Q: The target is an HMA domain-containing protein from Lactobacillaceae.

Target sequence: MSGENIMEKTYAVEGMKCQGCVDTVTEKISNVSGVTNASVSLENNNVTVSGDFEENELKSSLDDTHYNIK

Starting antibody Fv, numbered sequentially along each chain: VH: QVQLTESGPGLVAPSQSLSITCTVSGFSLSSHNVHWVRQPPGKGLEWLVVIEQNGNTYYNSALKSRLSISKDNSKSQVFLKMNSLQTDDTAMYYCARIGKANYWGQGTTLTVSS VL: DIELTQSPATLSVTPGDSVSLSCRASQSDDLDIHWYQQKSHESPRLLIKYEDELVSGIPSRFSGSGSGTDFTLSINSVETEDFGMYFCQQLYGHPWTFGGGTKLEIK

Predicted structure:
Amino acid sequence: MSGENIMEKTYAVEGMKCQGCVDTVTEKISNVSGVTNASVSLENNNVTVSGDFEENELKSSLDDTHYNIK
Amino acid sequence: QVQLTESGPGLVAPSQSLSITCTVSGFSLSSHNVHWVRQPPGKGLEWLVVIEQNGNTYYNSALKSRLSISKDNSKSQVFLKMNSLQTDDTAMYYCARIGKANYWGQGTTLTVSS
Amino acid sequence: DIELTQSPATLSVTPGDSVSLSCRASQSDDLDIHWYQQKSHESPRLLIKYEDELVSGIPSRFSGSGSGTDFTLSINSVETEDFGMYFCQQLYGHPWTFGGGTKLEIK
């Protein structure tokens, strides 16, 4: 935790139109291994992800949806 | 090339348990979700369960008490179990990736009969 | 659970007719709707994803539309190979659900 390679990155997210979309993206991203926080912004069409995670796993977490992480 | 292949027992007696295996190739189970869908003869499609890349599972609420799913990422296999089989569980069982990409196995038939 | 109601249950047409198949959802939200064709003894084949996106390799006579609770698969000038079953599927929330299907048959 403290002293690990904790990173925070912001990714554009395509396909979000409503609060229900935000809730779905938040849930999917938060369940990715190593993610400690996910903050989705509908207004900015992005998600800010904190933790020690693999980017490929973030992208794959949305495979079942029409949302895309850029 | 993505492929999914189902294998199961074919014929099972009522009240027994089903175990079907989905063997995948061309992708990693640690990166993609796998769904199970069944179709009784002459009837529609019924979604059963998903096992997600991270191991989370979501079940058809009507069948949840009888279903379980697990996987072995290193063997590229997903396992579906269903307890207390009845004749109306007779169906074609498919494993699939559904969503942005859509890949279906060819299915395996389960017949529940005495 | 989100229920999908497809209508009509059976649609009898002559090749060359244009048709529309209906899928109505029990609730409205950011629904994702896929449309499948299934012929006898085959796995479902995806035609339209996300309401209106035609899948690569599917003939352009197929199209999808709709929003809210009402979704439509349209076939412009039905061909003989189009007869079979058509299903809609929602991918928004678990459990995922399919409609009961529409049978497209020759008149």
């Amino acid at each position: 935790m403290s002293g690990e390679n904790i990173m925070e990155k912001t990714y554009a997210v395509e396909g979000m139109k409503c609060q229900g979309c935000v809730d779905t993206v938040t849930e999917k991203i938060s369940n990715v291994s190593g993610v400690t926080n996910a903050s989705v912004s509908l207004e900015n069409n992005n998600v800010t992800v904190s933790g020690d995670f693999e980017e490929n796993e973030l992208k794959s977490s949305l495979d079942d949806t029409h949302y895309n992480i850029k | 090339q993505v492929q999914l292949t189902e294998s199961g027992p074919g014929l099972v007696a009522p009240s027994q348990s089903l175990s079907i295996t989905c063997t995948v190739s061309g992708f990693s189970l640690s990166s993609h979700n796998v769904h199970w869908v069944r179709q009784p003869p002459g009837k529609g499609l019924e979604w059963l369960v998903v096992i997600e890349q991270n191991g989370n599972t979501y079940y058809n609420s009507a069948l949840k008490s009888r279903l379980s799913i697990s996987k072995d990422n290193s063997k590229s296999q997903v396992f579906l179990k269903m307890n207390s089989l009845q004749t109306d569980d007779t169906a074609m069982y498919y494993c699939a990736r559904i969503g942005k990409a859509n890949y279906w196995g060819q299915g395996t038939t389960l017949t529940v009969s005495s | 659970d989100i229920e999908l109601t497809q209508s009509p249950a059976t649609l009898s047409v002559t090749p060359g007719d244009s048709v529309s198949l209906s899928c109505r959802a029990s609730q409205s939200d950011d629904l994702d709707i896929h449309w499948y064709q299934q012929k006898s003894h085959e796995s479902p084949r995806l035609l339209i994803k996300y309401e209106d996106e035609l899948v690569s390799g599917i003939p352009s006579r197929f199209s999808g539309s709709g929003s809210g609770t009402d979704f439509t698969l349209s076939i412009n000038s039905v061909e003989t190979e189009d007869f079979g079953m058509y299903f809609c599927q929602q991918l928004y929330g678990h459990p995922w659900t399919f409609g009961g299907g529409t049978k497209l048959e020759i008149k």

A: All structures and binding effects here are computed, so they are plausible estimates rather than measurements.

Q: With H: and L: marking the antibody's heavy and light chains, and unprefixed residues belonging to the target, what does L:Y50W in CDR-L2 do?

A: It is expected to help, and becomes the current lead. L:Tyr50 lies against Thr65 and His66 in a target loop and hydrogen-bonds to the Thr65 backbone. Tryptophan loses that bond but still covers both residues, while H:Lys100 settles against Asp63. The broader ring probably offers enough surface to outweigh the loss.

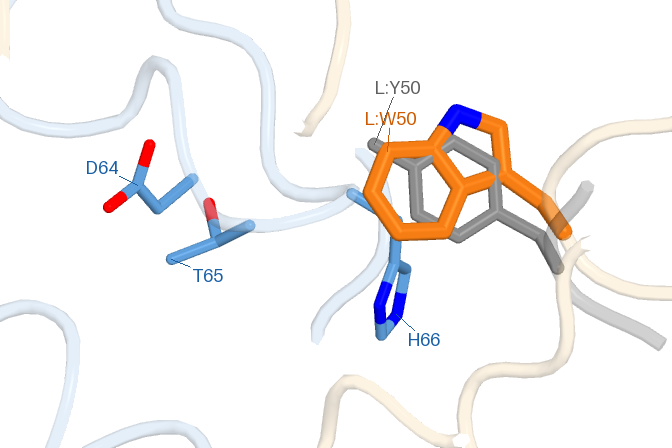
L:Y50W beside Asp64, Thr65 and His66, with the old side chain gray, the new one orange and target residues blue. These views use one predicted model apiece and draw its polar contacts as dashes; a bond that most other predictions lack is treated as absent in the text.

Q: What about L:D30Y, in CDR-L1?

A: The prediction is essentially unchanged, so the lead stays. Aspartate only grazes Cys18 and Cys21, whereas tyrosine rests against Lys17 and Cys18. However, L:Asp32 stops leaning on His66, which may offset the gain.

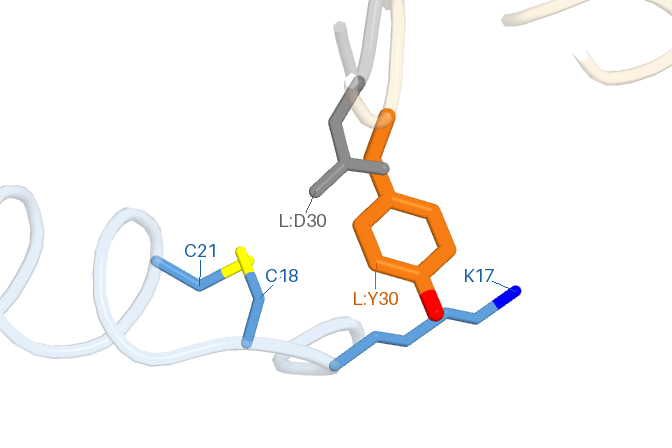
L:D30Y near Lys17, Cys18 and Cys21.

Q: How does L:W96N in CDR-L3 fare?

A: It comes out about level and is not kept. Tryptophan sits against Asp64, and the smaller, polar asparagine makes no consistent contact with the target. This particular ring apparently contributes little.

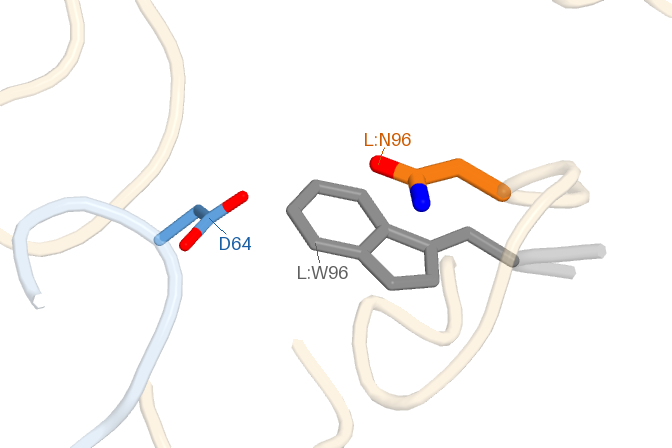
L:W96N near Asp64.

Q: And L:D30E, back in CDR-L1?

A: Predicted binding hardly moves, and aspartate stays. Glutamate carries the same charge on a side chain one carbon longer, turning a faint brush with Cys18 and Cys21 into closer contact with Cys18. That seems too little to matter.

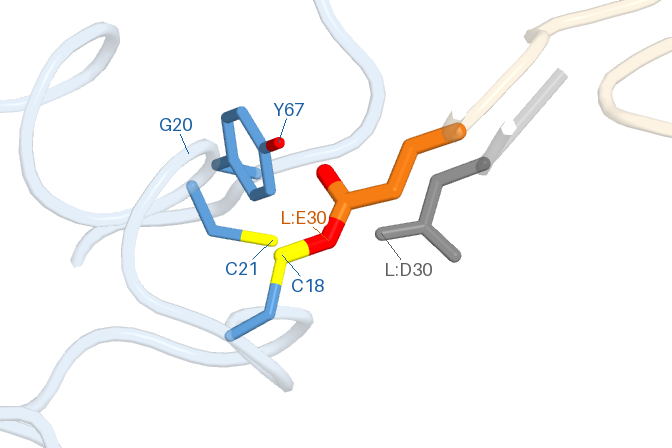
L:D30E near Cys18, Gly20, Cys21 and Tyr67.

Q: What happens with H:H32Y in CDR-H1?

A: The modelled interaction gets stronger, making this the current lead. Histidine hydrogen-bonds to Asp63; tyrosine instead lies across both Asp63 and the helix residue Ser60. Elsewhere, L:Asp32 loses its snug fit with His66. As at L:50, wider aromatic coverage seems to be worth more than the hydrogen bond it replaces.

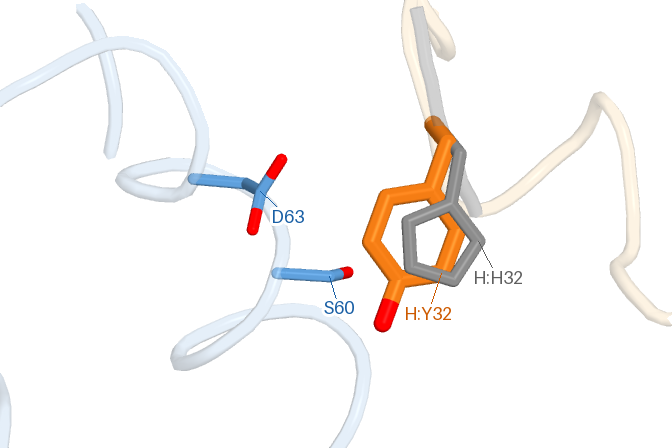
H:H32Y beside Ser60 and Asp63.

Q: What if H:S31Y in CDR-H1 is paired with L:W50A?

A: The pair is predicted to bind worse and is dropped. H:Tyr31 keeps serine's backbone hydrogen bond to Ser60 and adds contact with Asn56 and Glu57. But where L:Trp50 covers Asp64, Thr65 and His66, alanine scarcely reaches His66. New hydrogen bonds, from H:Lys100 to the Asp63 backbone and L:Asp30 to Tyr67, do not rescue it. The missing ring is the likelier cause, though neither swap is tested alone.

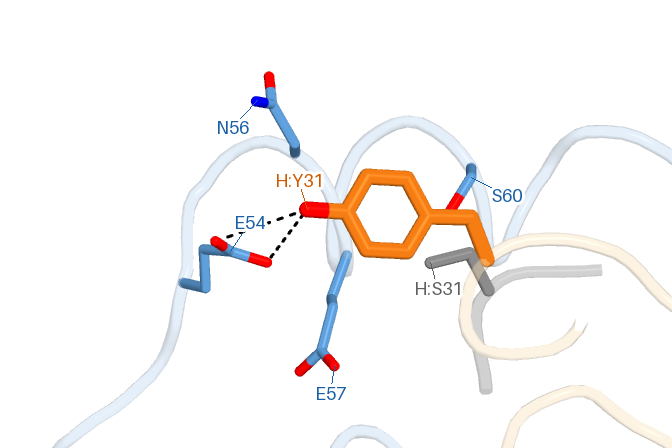
H:S31Y near Glu54, Asn56, Glu57 and Ser60.

Q: What does H:R97F do, at the base of CDR-H3?

A: It comes out far behind in the prediction, so arginine stays. Both side chains merely skim Asp63, and the variant even gains a backbone hydrogen bond between H:Lys100 and Asp63, plus contact between L:Asp32 and His66. The contacts do not explain the drop. Arginine might support the loop's shape, or its positive charge might suit this acidic patch.

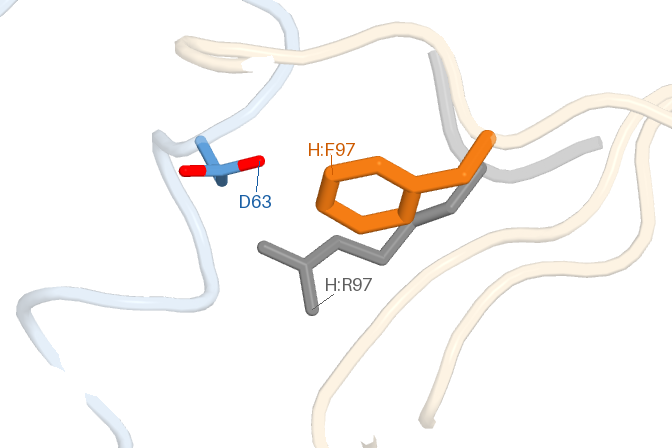
H:R97F near Asp63.

Q: How about H:S30T in CDR-H1 together with L:D30E?

A: The round is roughly a tie, and the lead is unchanged. Threonine, like serine, only brushes Glu57, so its extra methyl finds little to do. L:Glu30 again rests against Cys18, where aspartate just grazes Cys18 and Gly20, without evident benefit.

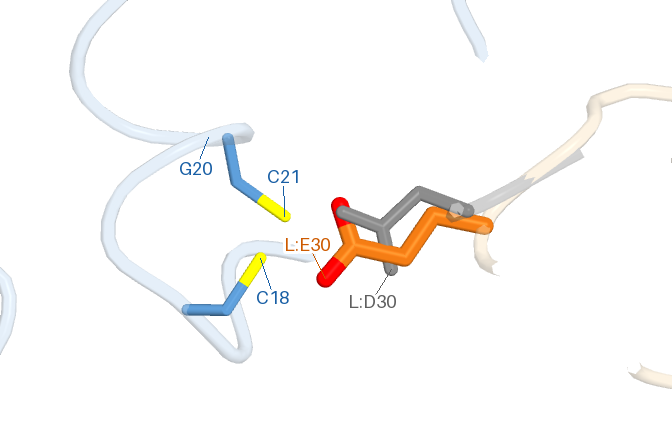
L:D30E near Cys18, Gly20 and Cys21.

Q: And H:S31H combined with H:I98L in CDR-H3?

A: No real change is predicted, and neither is carried forward. H:His31 adds contact with Glu57 and keeps the bond to Ser60, which uses the backbone and so can survive a change of side chain. H:Ile98 lightly touches Asp63 and Asp64, and the similarly sized leucine just Asp64. Together they appear tolerable.

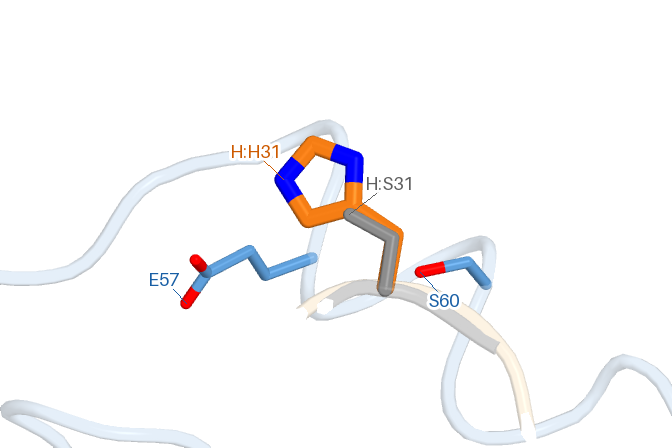
H:S31H beside Glu57 and Ser60.

Q: What does H:I98Y do on its own?

A: It is expected to hurt badly and is discarded. Isoleucine makes only glancing contact with Asp63 and Asp64, yet with tyrosine the complex has no reliably predicted arrangement, so there are no new contacts to interpret. Perhaps the bulky ring cannot fit without disturbing CDR-H3.

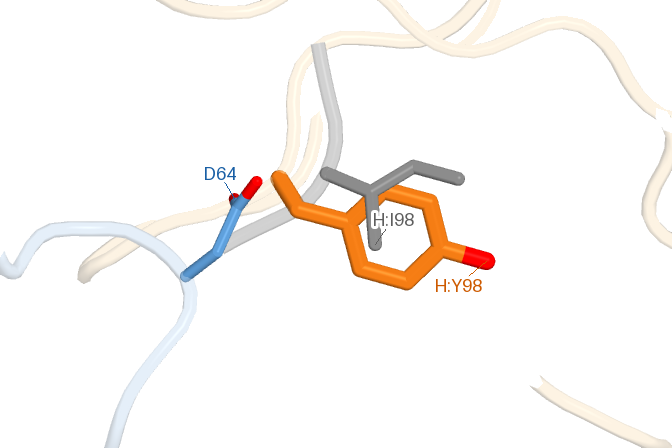
H:I98Y near Asp64.

Q: What is the effect of L:W50H?

A: The modelled interaction gets weaker, and tryptophan stays. Histidine holds on to His66 but gives up Asp64 and Thr65, despite a new hydrogen bond from H:Lys100 to the Asp63 backbone. With the tyrosine and alanine results, this suggests the position needs a broad ring to span the loop.

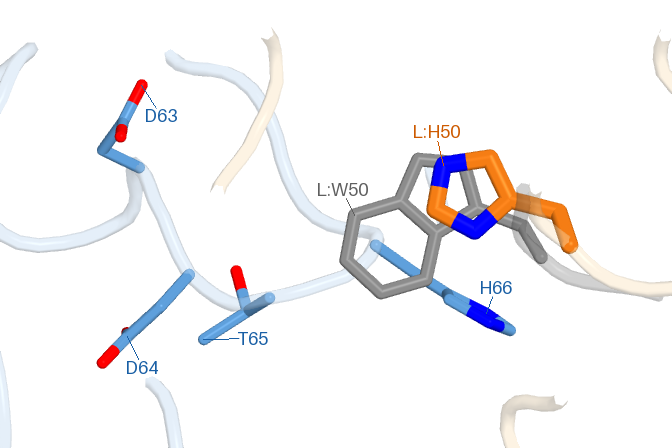
L:W50H near Asp63, Asp64, Thr65 and His66.

Q: What about L:D30E along with L:Y92P in CDR-L3?

A: This comes out ahead in the prediction, and both swaps enter the current lead. L:Tyr92 has no lasting target contact, whereas proline nestles against Asp64 and Thr65. L:Leu91 also meets Asp64, while L:Trp96 leaves it, and H:Glu52 is no longer close to that like charge. L:Glu30 now rests on Gly20, which aspartate only skims.

Since L:D30E makes little difference in earlier rounds, proline is the probable driver, perhaps because its rigid ring reshapes the loop. It is never tested alone, however.

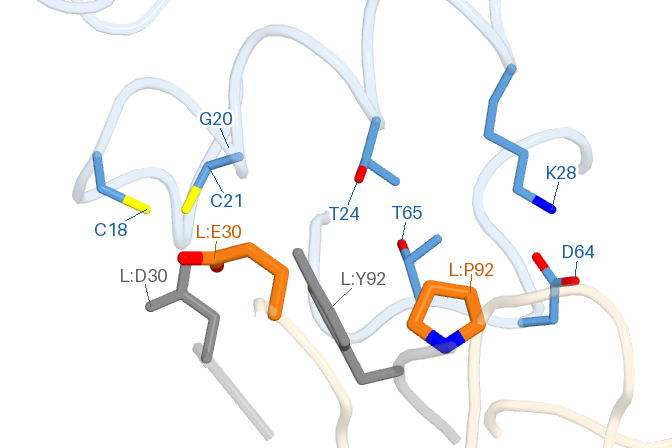
L:D30E and L:Y92P with Cys18, Gly20, Cys21, Thr24, Lys28, Asp64 and Thr65.

Q: How does L:H94R, also in CDR-L3, turn out?

A: Predicted binding stays about the same, so it is not adopted. Histidine hardly reaches Glu27 on a target helix. Arginine forms a salt bridge with it but also brings positive charge close to Lys28, and the attraction and repulsion may cancel.

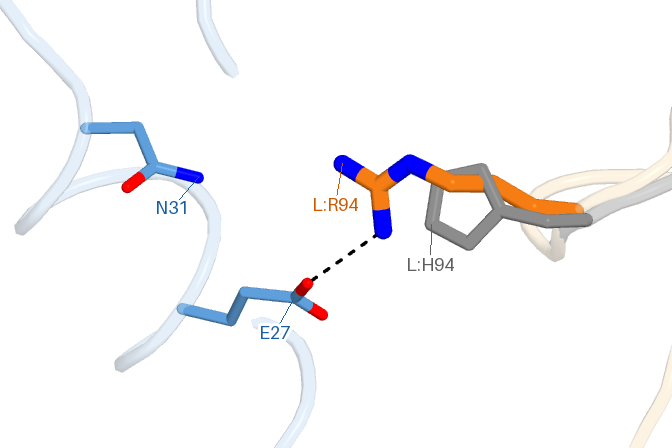
L:H94R near Glu27 and Asn31.

Q: And H:N54G in CDR-H2?

A: It finishes about even in the prediction, and asparagine stays. Glycine loses the hydrogen bond to the Asn31 backbone, leaving only slight contact. H:Glu52 picks up a hydrogen bond to Asn31 and a salt bridge with Lys28, but again approaches the negative Asp64. These gains and losses plausibly balance.

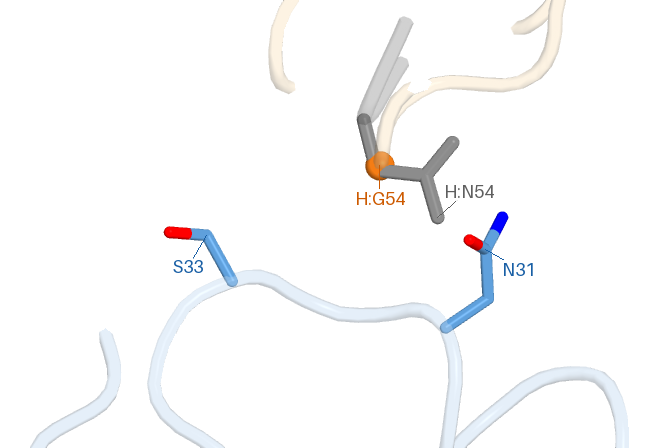
H:N54G near Asn31 and Ser33.

Q: What comes of H:N56T in CDR-H2 with H:I98V?

A: The combination is predicted to bind worse and is set aside. Threonine loses asparagine's faint contact with Asn31, while valine brushes Asp63 and Asp64 much as isoleucine does. Further off, L:Leu91 loses Asp64 and L:Pro92 loses Thr65. The smaller valine might let the neighbouring loops shift, but either swap could be responsible.

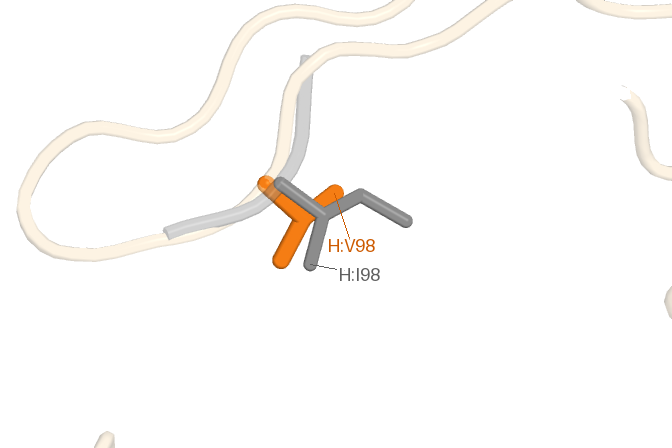
H:I98V, with no target residue close enough to be drawn.

Q: Which design is best overall?

A: The one carrying H:H32Y, L:D30E, L:Y50W and L:Y92P. It is predicted to bind far better than the starting antibody, with a confidently modelled interface.

Its sequence: VH: QVQLTESGPGLVAPSQSLSITCTVSGFSLSSYNVHWVRQPPGKGLEWLVVIEQNGNTYYNSALKSRLSISKDNSKSQVFLKMNSLQTDDTAMYYCARIGKANYWGQGTTLTVSS VL: DIELTQSPATLSVTPGDSVSLSCRASQSDELDIHWYQQKSHESPRLLIKWEDELVSGIPSRFSGSGSGTDFTLSINSVETEDFGMYFCQQLPGHPWTFGGGTKLEIK

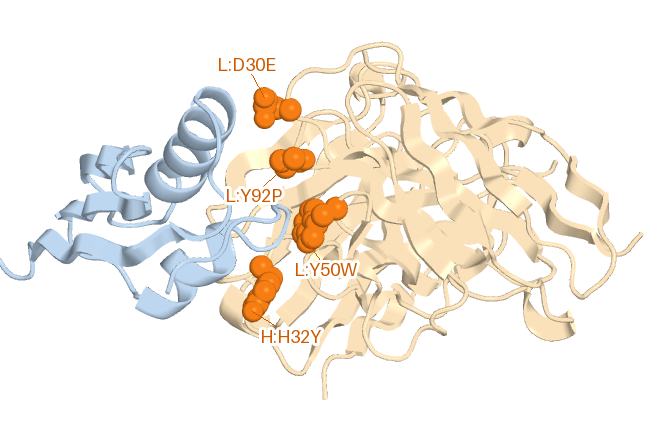
The whole final complex, with the target pale blue, the binder pale orange and side chains that differ from the start as orange spheres.

Q: What does this target want from a binder?

A: The predictions favor close coverage of the stretch from Ser60 to Tyr67. That means a broad aromatic ring at L:50 over Asp64, Thr65 and His66, tyrosine at H:32 over Ser60 and Asp63, and probably a compact proline at L:92, which sits beside L:Leu91 at Asp64.

Polar contacts complete the modelled interface. H:Lys100, which is never varied, hydrogen-bonds to the backbone of Leu62, Asp63, Thr65 and Tyr67. L:Asp32 bonds to His66, while H:Ser30, H:Ser31 and H:Gln53 hold the helix around Glu57 and Ser60.

The predictions also favor keeping arginine at H:97 and a medium-sized aliphatic side chain such as isoleucine at H:98, although both hardly touch the target. They argue against aromatic rings at those two positions and against shrinking L:50. Extra contact from L:30 alone, or a salt bridge from L:94 next to a like charge, is expected to bring little.